The site on this target, a STY4528 family pathogenicity island replication protein from Pasteurellaceae, poses a mixed chemical problem. It offers a strand whose backbone can take hydrogen bonds, a spread of hydrophobic side chains, and acidic groups close by. A binder has to cover the greasy parts while keeping the polar ones satisfied.

The target sequence: MNKQIINIQTEVARKKLIEKVEQKNELEKNLFQGLLYVGNRHETVPLRLLTDQYLTPRAKTAWQLIKLNAYQFQGSVFPSYEELSLWLSDRAFQGKTVSRKVVSQTLLILRLTRWLTLCETVRNAHGQVLGNVYIMNDEPLSLTDAIQLNSDYLRIVEKAALHKDPLVRDIASAIITRILEHKDQLWHFISHIGVIKERYKHHKDSVVIEKNSY

The starting design, a 68-residue minibinder: GDHAVINLSDPEAAVAAVARFVRRVPSSEGANLESPIRLVAKLAPYYERRDPDAADRLRAILRELRSS

Backbone model:
Amino acid sequence: MNKQIINIQTEVARKKLIEKVEQKNELEKNLFQGLLYVGNRHETVPLRLLTDQYLTPRAKTAWQLIKLNAYQFQGSVFPSYEELSLWLSDRAFQGKTVSRKVVSQTLLILRLTRWLTLCETVRNAHGQVLGNVYIMNDEPLSLTDAIQLNSDYLRIVEKAALHKDPLVRDIASAIITRILEHKDQLWHFISHIGVIKERYKHHKDSVVIEKNSY
Amino acid sequence: GDHAVINLSDPEAAVAAVARFVRRVPSSEGANLESPIRLVAKLAPYYERRDPDAADRLRAILRELRSS
């Protein structure tokens, strides 16, 4: 047994640790077995997510799966594009995925609506990206909190109002409209979004012209 | 690189996630700690009134990073 005391090596130590956990868990299972076998794990869903008019059904599903994935692994791991592409597919049961473009647009919608925030890109000493850190909450972050956690938020919304995809453009434009409706509360932020105001003005005039054309 | 997500509605899990992610930044290569410092420095104020214990723990991580 002295070999096992020194046995911190990879597979042997791991196997022995698993055996100890299983023995302890068997006793604890007998004491708490009813809790362990009550049924499938269930998650709460924020009512605000389900009713958010700025989210597509796919975006609502993506948010829930990102939350589940982070909680399940204790490491708060953000799912890969590959995982998301399968999870968001209408034909996942056949192994079919949605495109990387669909995944990217879904995540952009979550970021525009502040259900997801890119907070930091963490780098090593050589400047290489180690990873992005995203933030989520059981409600959309307030505009103030979103800007404090990501100073690029307003620039991202401004760029999305010029996006190739009309759904993304329309969502971004609607968000700009709501931001401008609260200008008194956002004066020190609004001073830097004058370009957004001009683009909102042009977008509003275009919508009126289209309606008048028919 | 792997991407992380921090759920602010669970302060205990959020602090733990920050600690794990920050430890992945290697210091043995002449560390660039600016990004981890900015991350923690931004998150701690969010919790000051919402969960003061979480804010205190994040500030402790921040002090450790700045002393490195």

In this design, a short binder strand, A4 to N7, pairs with the target's strand along N132, Y134 and M136. The binder's first helix rests against the target's V122, V133 and L130, and its second runs past C119, E120 and L149. All structures and changes in binding described here are computed, not measured. Each variant is compared with the parent, the best design up to that point, and every mutation is in the binder.

## An aspartate at position 32

With N32->D, the binder is predicted to bind the target more readily. N32 sits in a loop and only grazes the target's R123, N124 and A125. D32 makes a backbone-to-backbone hydrogen bond with R123, and the nearby binder residue G30 gains another with A125. Since these are main-chain bonds, the aspartate probably helps by settling the loop into a shape that fits the target. This variant becomes the parent.

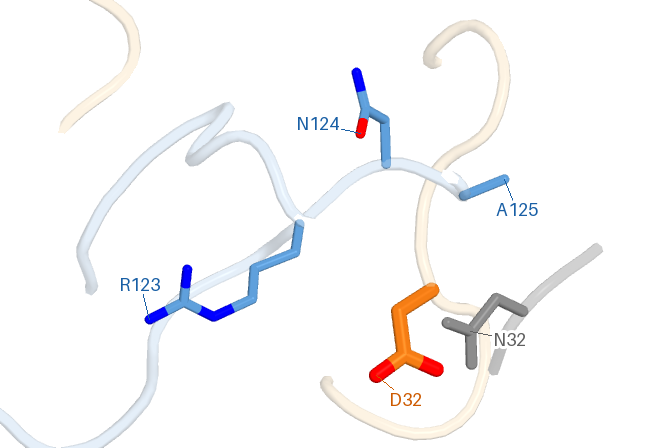
N32->D beside the target's R123, N124 and A125, with the old side chain in gray, the new one in orange and target residues in blue. The close-ups each come from a single predicted structure, whose polar contacts are dashed; the text counts only contacts that most of the models share.

## A glutamate at position 9

Think of S9->E as a predicted downgrade to binding. S9, in the loop after the binder's strand, hydrogen-bonds to the target's D138 and, through its backbone, to N137. Glutamate loses these bonds and puts a negative charge next to the acidic D138, so repulsion is a likely cause. The binder's L8 and Y46 also lose contacts with N137. Serine stays.

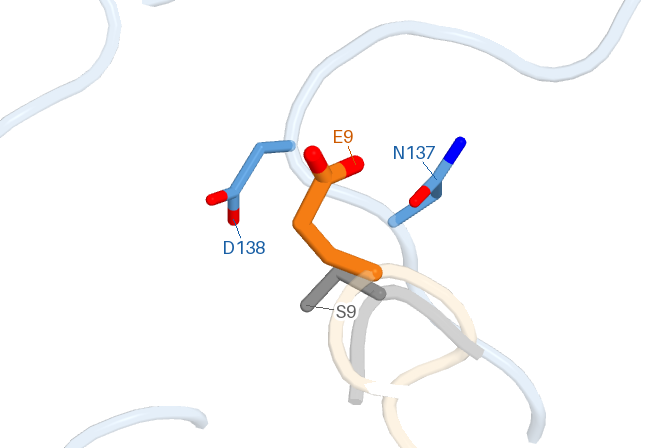
S9->E with the target's N137 and D138.

## A tryptophan at position 30

Here's the takeaway for G30->W: modelled binding deteriorates. Tryptophan packs against the target's V122, but the loop gives up its backbone bonds to A125 and R123. Elsewhere, the binder's V5 leaves A70 and its L39 leaves C119. Glycine permits backbone shapes that bulky residues resist, and this loop may depend on that freedom. The parent is kept.

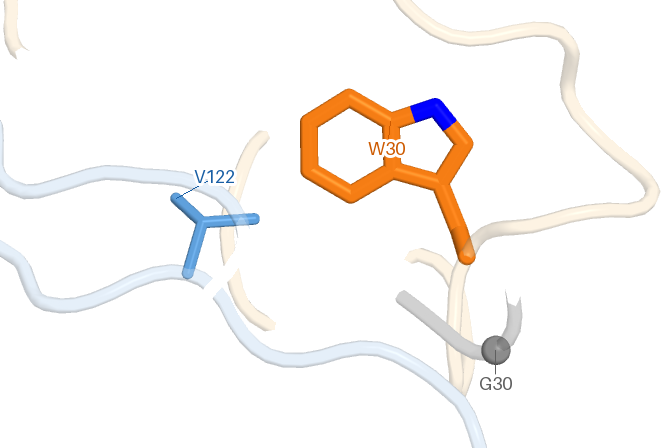
G30->W near the target's V122, with the old binder laid onto the new pose.

## An asparagine at position 20

The predicted interaction between the target and the R20->N variant is essentially unaffected. In the parent, R20 on the first helix just brushes the target's Q74, G75 and S76 loop. Asparagine makes similarly faint contact, with T10 and G75, so there seems to be little at stake. The mutation is not carried forward.

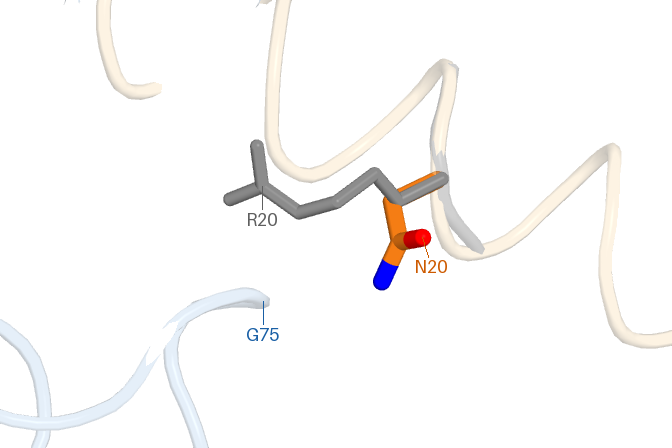
R20->N near the target's G75, with the old binder laid onto the new pose.

## An alanine at position 39

For L39->A, the computed call is much worse. L39 reaches from the second helix to pack against the target's C119, E120 and V133. Alanine keeps only E120, presumably leaving a gap over the hydrophobic part of the patch. The binder's Y46 also loses its hydrogen bond to N137, and a new one from its S35 to the T121 backbone does not make up the difference. Leucine stays.

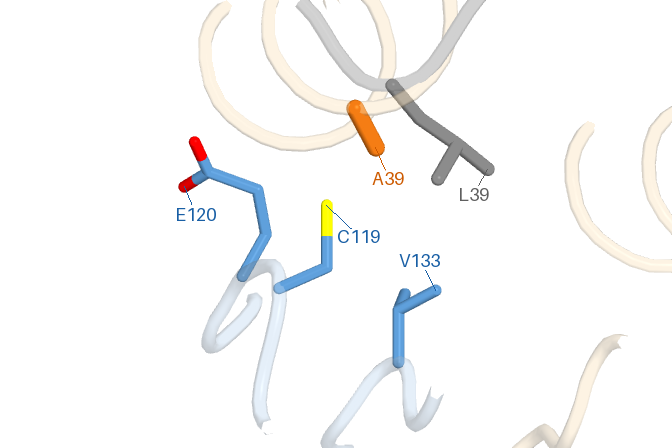
L39->A with the target's C119, E120 and V133.

## An isoleucine at position 43

Carrying L43->I, the binder is expected to bind about as before. L43, on the second helix, lies at the edge of contact with the target's I135 and L149. Isoleucine packs more closely on I135, while the binder's L8 loses contact with N137 and its K42 loses a hydrogen bond to L149. Gain and losses may cancel, and the parent is unchanged.

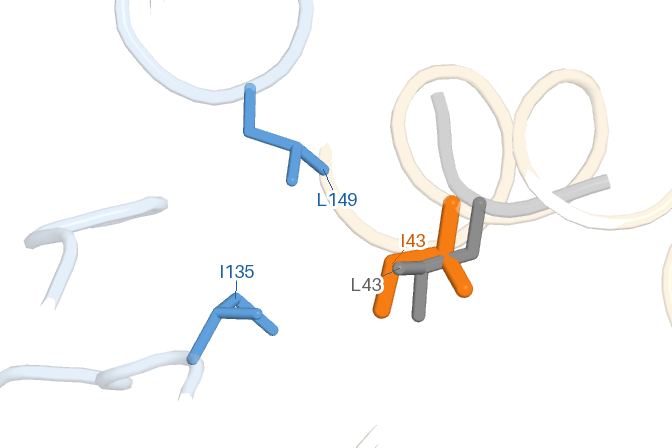
L43->I with the target's I135 and L149.

## A glutamine at position 38

R38->Q counts as a downgrade in predicted binding. R38, on the second helix, lies against the target's E120 and forms a salt bridge with it. Glutamine, shorter and neutral, hardly reaches E120. The binder's S35 gains a hydrogen bond to the T121 backbone, but its D32 loses the bond to R123 and its L8 slips off N137. The missing charge pair is the simplest explanation, and arginine stays.

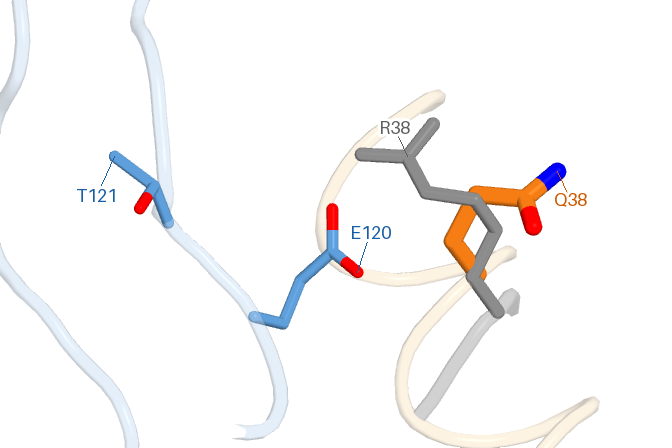
R38->Q with the target's E120 and T121.

## A histidine at position 39

The takeaway for L39->H is that predicted binding deteriorates sharply. The variant yields no reliable bound structure, so its contacts cannot be read. A rigid, polar ring is plausibly a poor substitute for leucine against the target's C119 and V133. Together with the alanine result, this suggests the position needs both bulk and hydrophobic character. The parent stands.

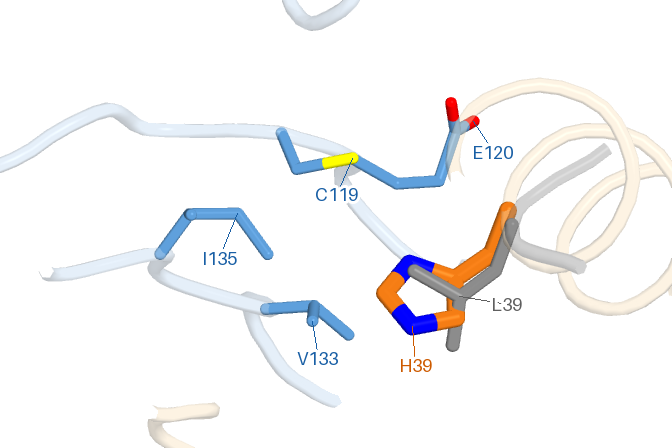
L39->H with the target's C119, E120, V133 and I135.

## A leucine at position 38

The modelled interaction between the target and the R38->L variant suffers. Leucine still packs on the target's E120 but cannot form the salt bridge, and the binder's D32 again loses its bond to R123. Both a polar and a hydrophobic neutral replacement fall short, which points to arginine's charge as the useful feature. Arginine is retained.

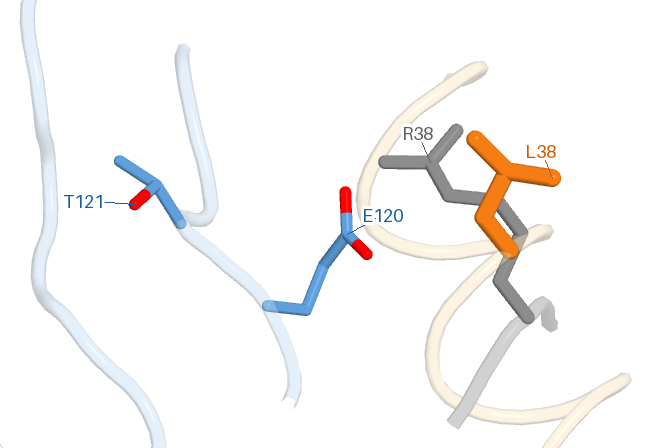
R38->L with the target's E120 and T121.

## An isoleucine at position 20

For R20->I, the predicted call is no real difference. Isoleucine packs on the target's G75, where arginine only skims the loop, yet the closer contact brings no clear benefit. With charged, polar and hydrophobic side chains faring alike, this position looks tolerant. The parent keeps R20.

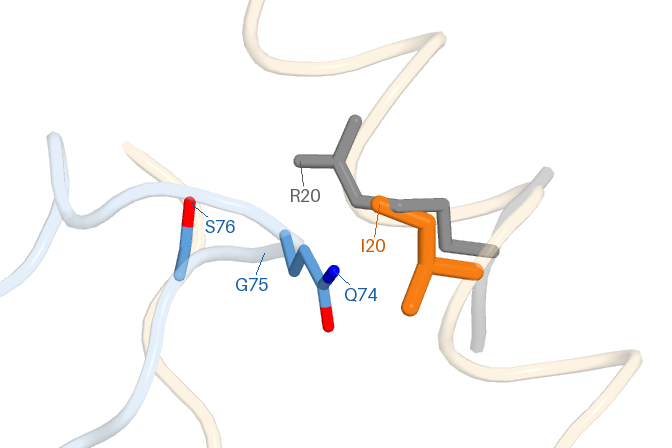
R20->I with the target's Q74, G75 and S76.

## A glutamine at position 28

With S28->Q, the binder is predicted to engage the target more readily. S28 is a loop residue with no consistent target contact, and the longer glutamine only just reaches the target's V122 and L130. The binder's V25 now packs on V122, while its S9 loses the hydrogen bond to D138. A snugger fit around V122 may contribute, but these contacts do not fully explain the gain. This variant, which also carries N32->D, is the new parent.

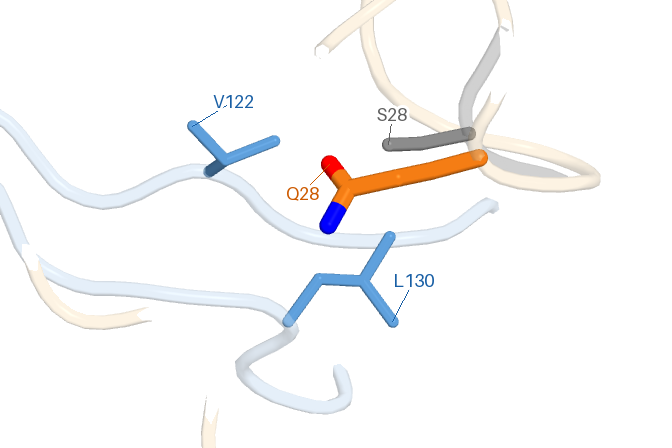
S28->Q with the target's V122 and L130.

## An asparagine at position 2

Think of D2->N as neutral for computed binding. D2, in the loop ahead of the binder's strand, makes only glancing contact with the target's L130, G131 and N132, and asparagine does the same. The binder's S9 regains its hydrogen bond to D138 with no evident payoff. Removing the charge alone seems to do little, and the mutation is set aside.

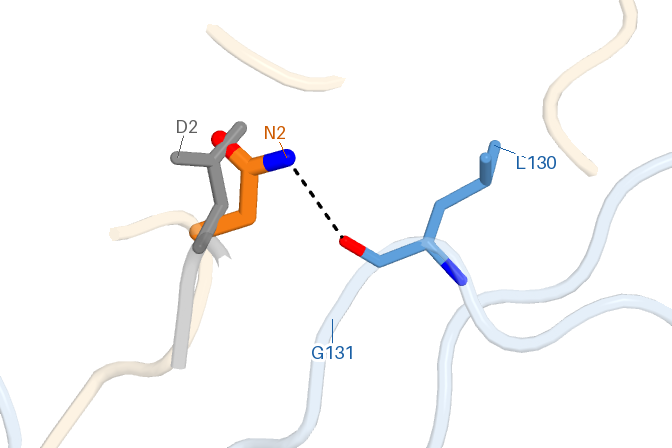
D2->N with the target's L130 and G131.

## Isoleucine at position 43, revisited

Here's the takeaway for L43->I on the current parent: predicted binding holds roughly steady. This time leucine already packs on the target's I135, and isoleucine does likewise, as suits two hydrophobic side chains of equal size. The bond between the binder's S9 and the target's D138 reappears here too. Leucine stays.

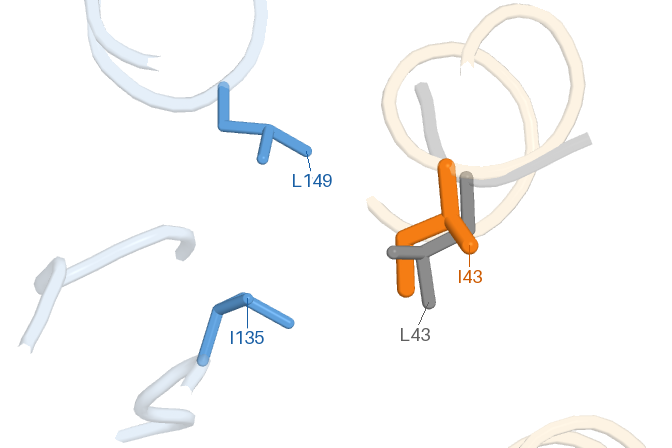
L43->I on the current parent, with the target's I135 and L149.

## A glutamine at position 42

The predicted interaction between the target and the K42->Q variant suffers badly. From the second helix, K42 forms a salt bridge with the target's E120, hydrogen-bonds to the C119 backbone and packs on C119 and L149. Glutamine manages only a hydrogen bond to the L149 backbone. The binder's S35 picks up packing and a hydrogen bond with E120, but these apparently cannot replace lysine's charge and reach. The parent is kept.

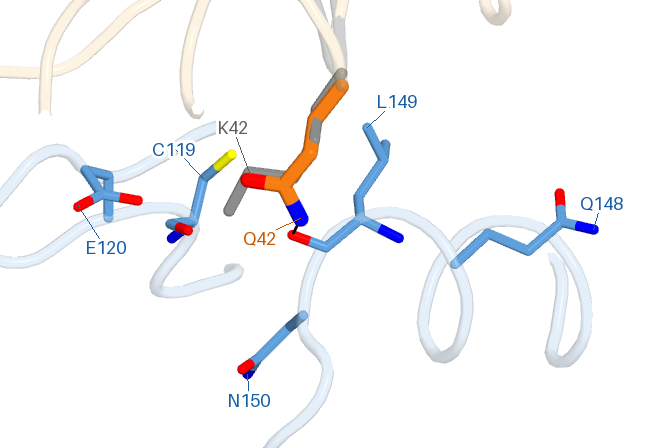
K42->Q with the target's C119, E120, Q148, L149 and N150.

## An isoleucine at position 2

For D2->I, the computed call is better. Where aspartate hardly meets the target, isoleucine packs on V122 and L130 and makes a backbone hydrogen bond with L130. The neighbouring binder residues adjust: H3 gains packing on V77 but loses its backbone bond to F78 and its packing on N132, A4 packs on V133, and V5 moves a backbone bond from S76 to G75. Since asparagine made no difference, the benefit probably comes from covering hydrophobic surface rather than from shedding charge. The mutation is kept.

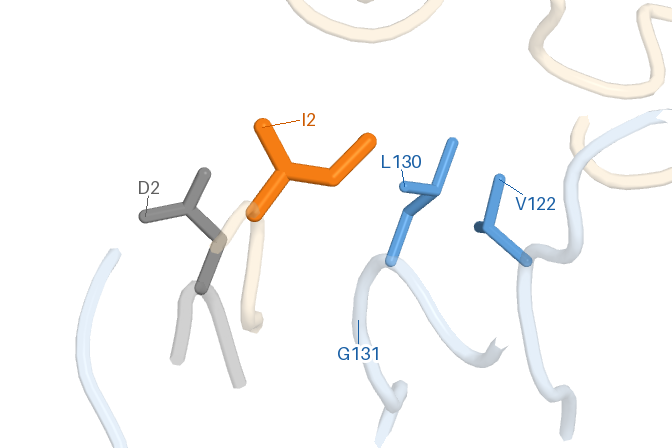
D2->I with the target's V122, L130 and G131.

## What this target wants

The best design carries D2->I/S28->Q/N32->D. It is predicted to bind far better than the starting design, and its interface is modelled with confidence.

Its sequence: GIHAVINLSDPEAAVAAVARFVRRVPSQEGADLESPIRLVAKLAPYYERRDPDAADRLRAILRELRSS

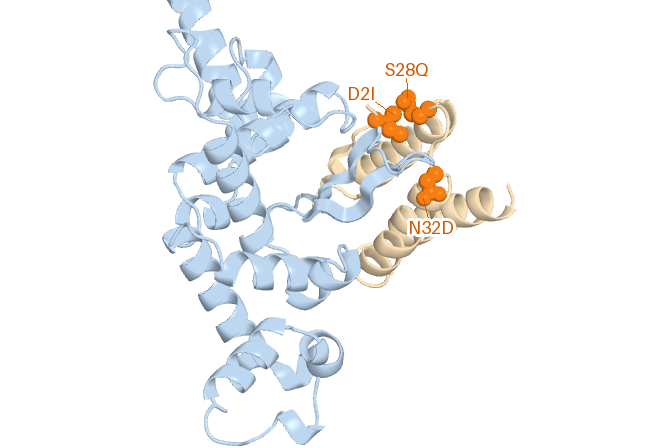
The whole final complex, with the target in pale blue, the binder in pale orange and the side chains that differ from the start as orange spheres.

The predictions favor a binder that pairs its backbone with the target's N132, Y134 and M136 and covers the neighbouring hydrophobic surface. Binder residues V5, I6, L8, F21 and V25 supply much of that packing, though none was varied. Among the tested positions, the models prefer a hydrophobic side chain at 2, against the target's V122 and L130, and leucine at 39, against C119 and V133. They also favor long, positive side chains at 38 and 42, facing the target's E120.

In the loop between the binder's helices, the favored residues are glutamine at 28, glycine at 30 and aspartate at 32, the last two bonding through their backbones to the target's A125 and R123. Position 20 tolerates varied chemistry, and 43 accepts leucine or isoleucine. The predictions argue against shrinking L39 or making it polar, neutralizing R38 or K42, putting bulk at G30, and placing an acid at position 9 beside the target's D138.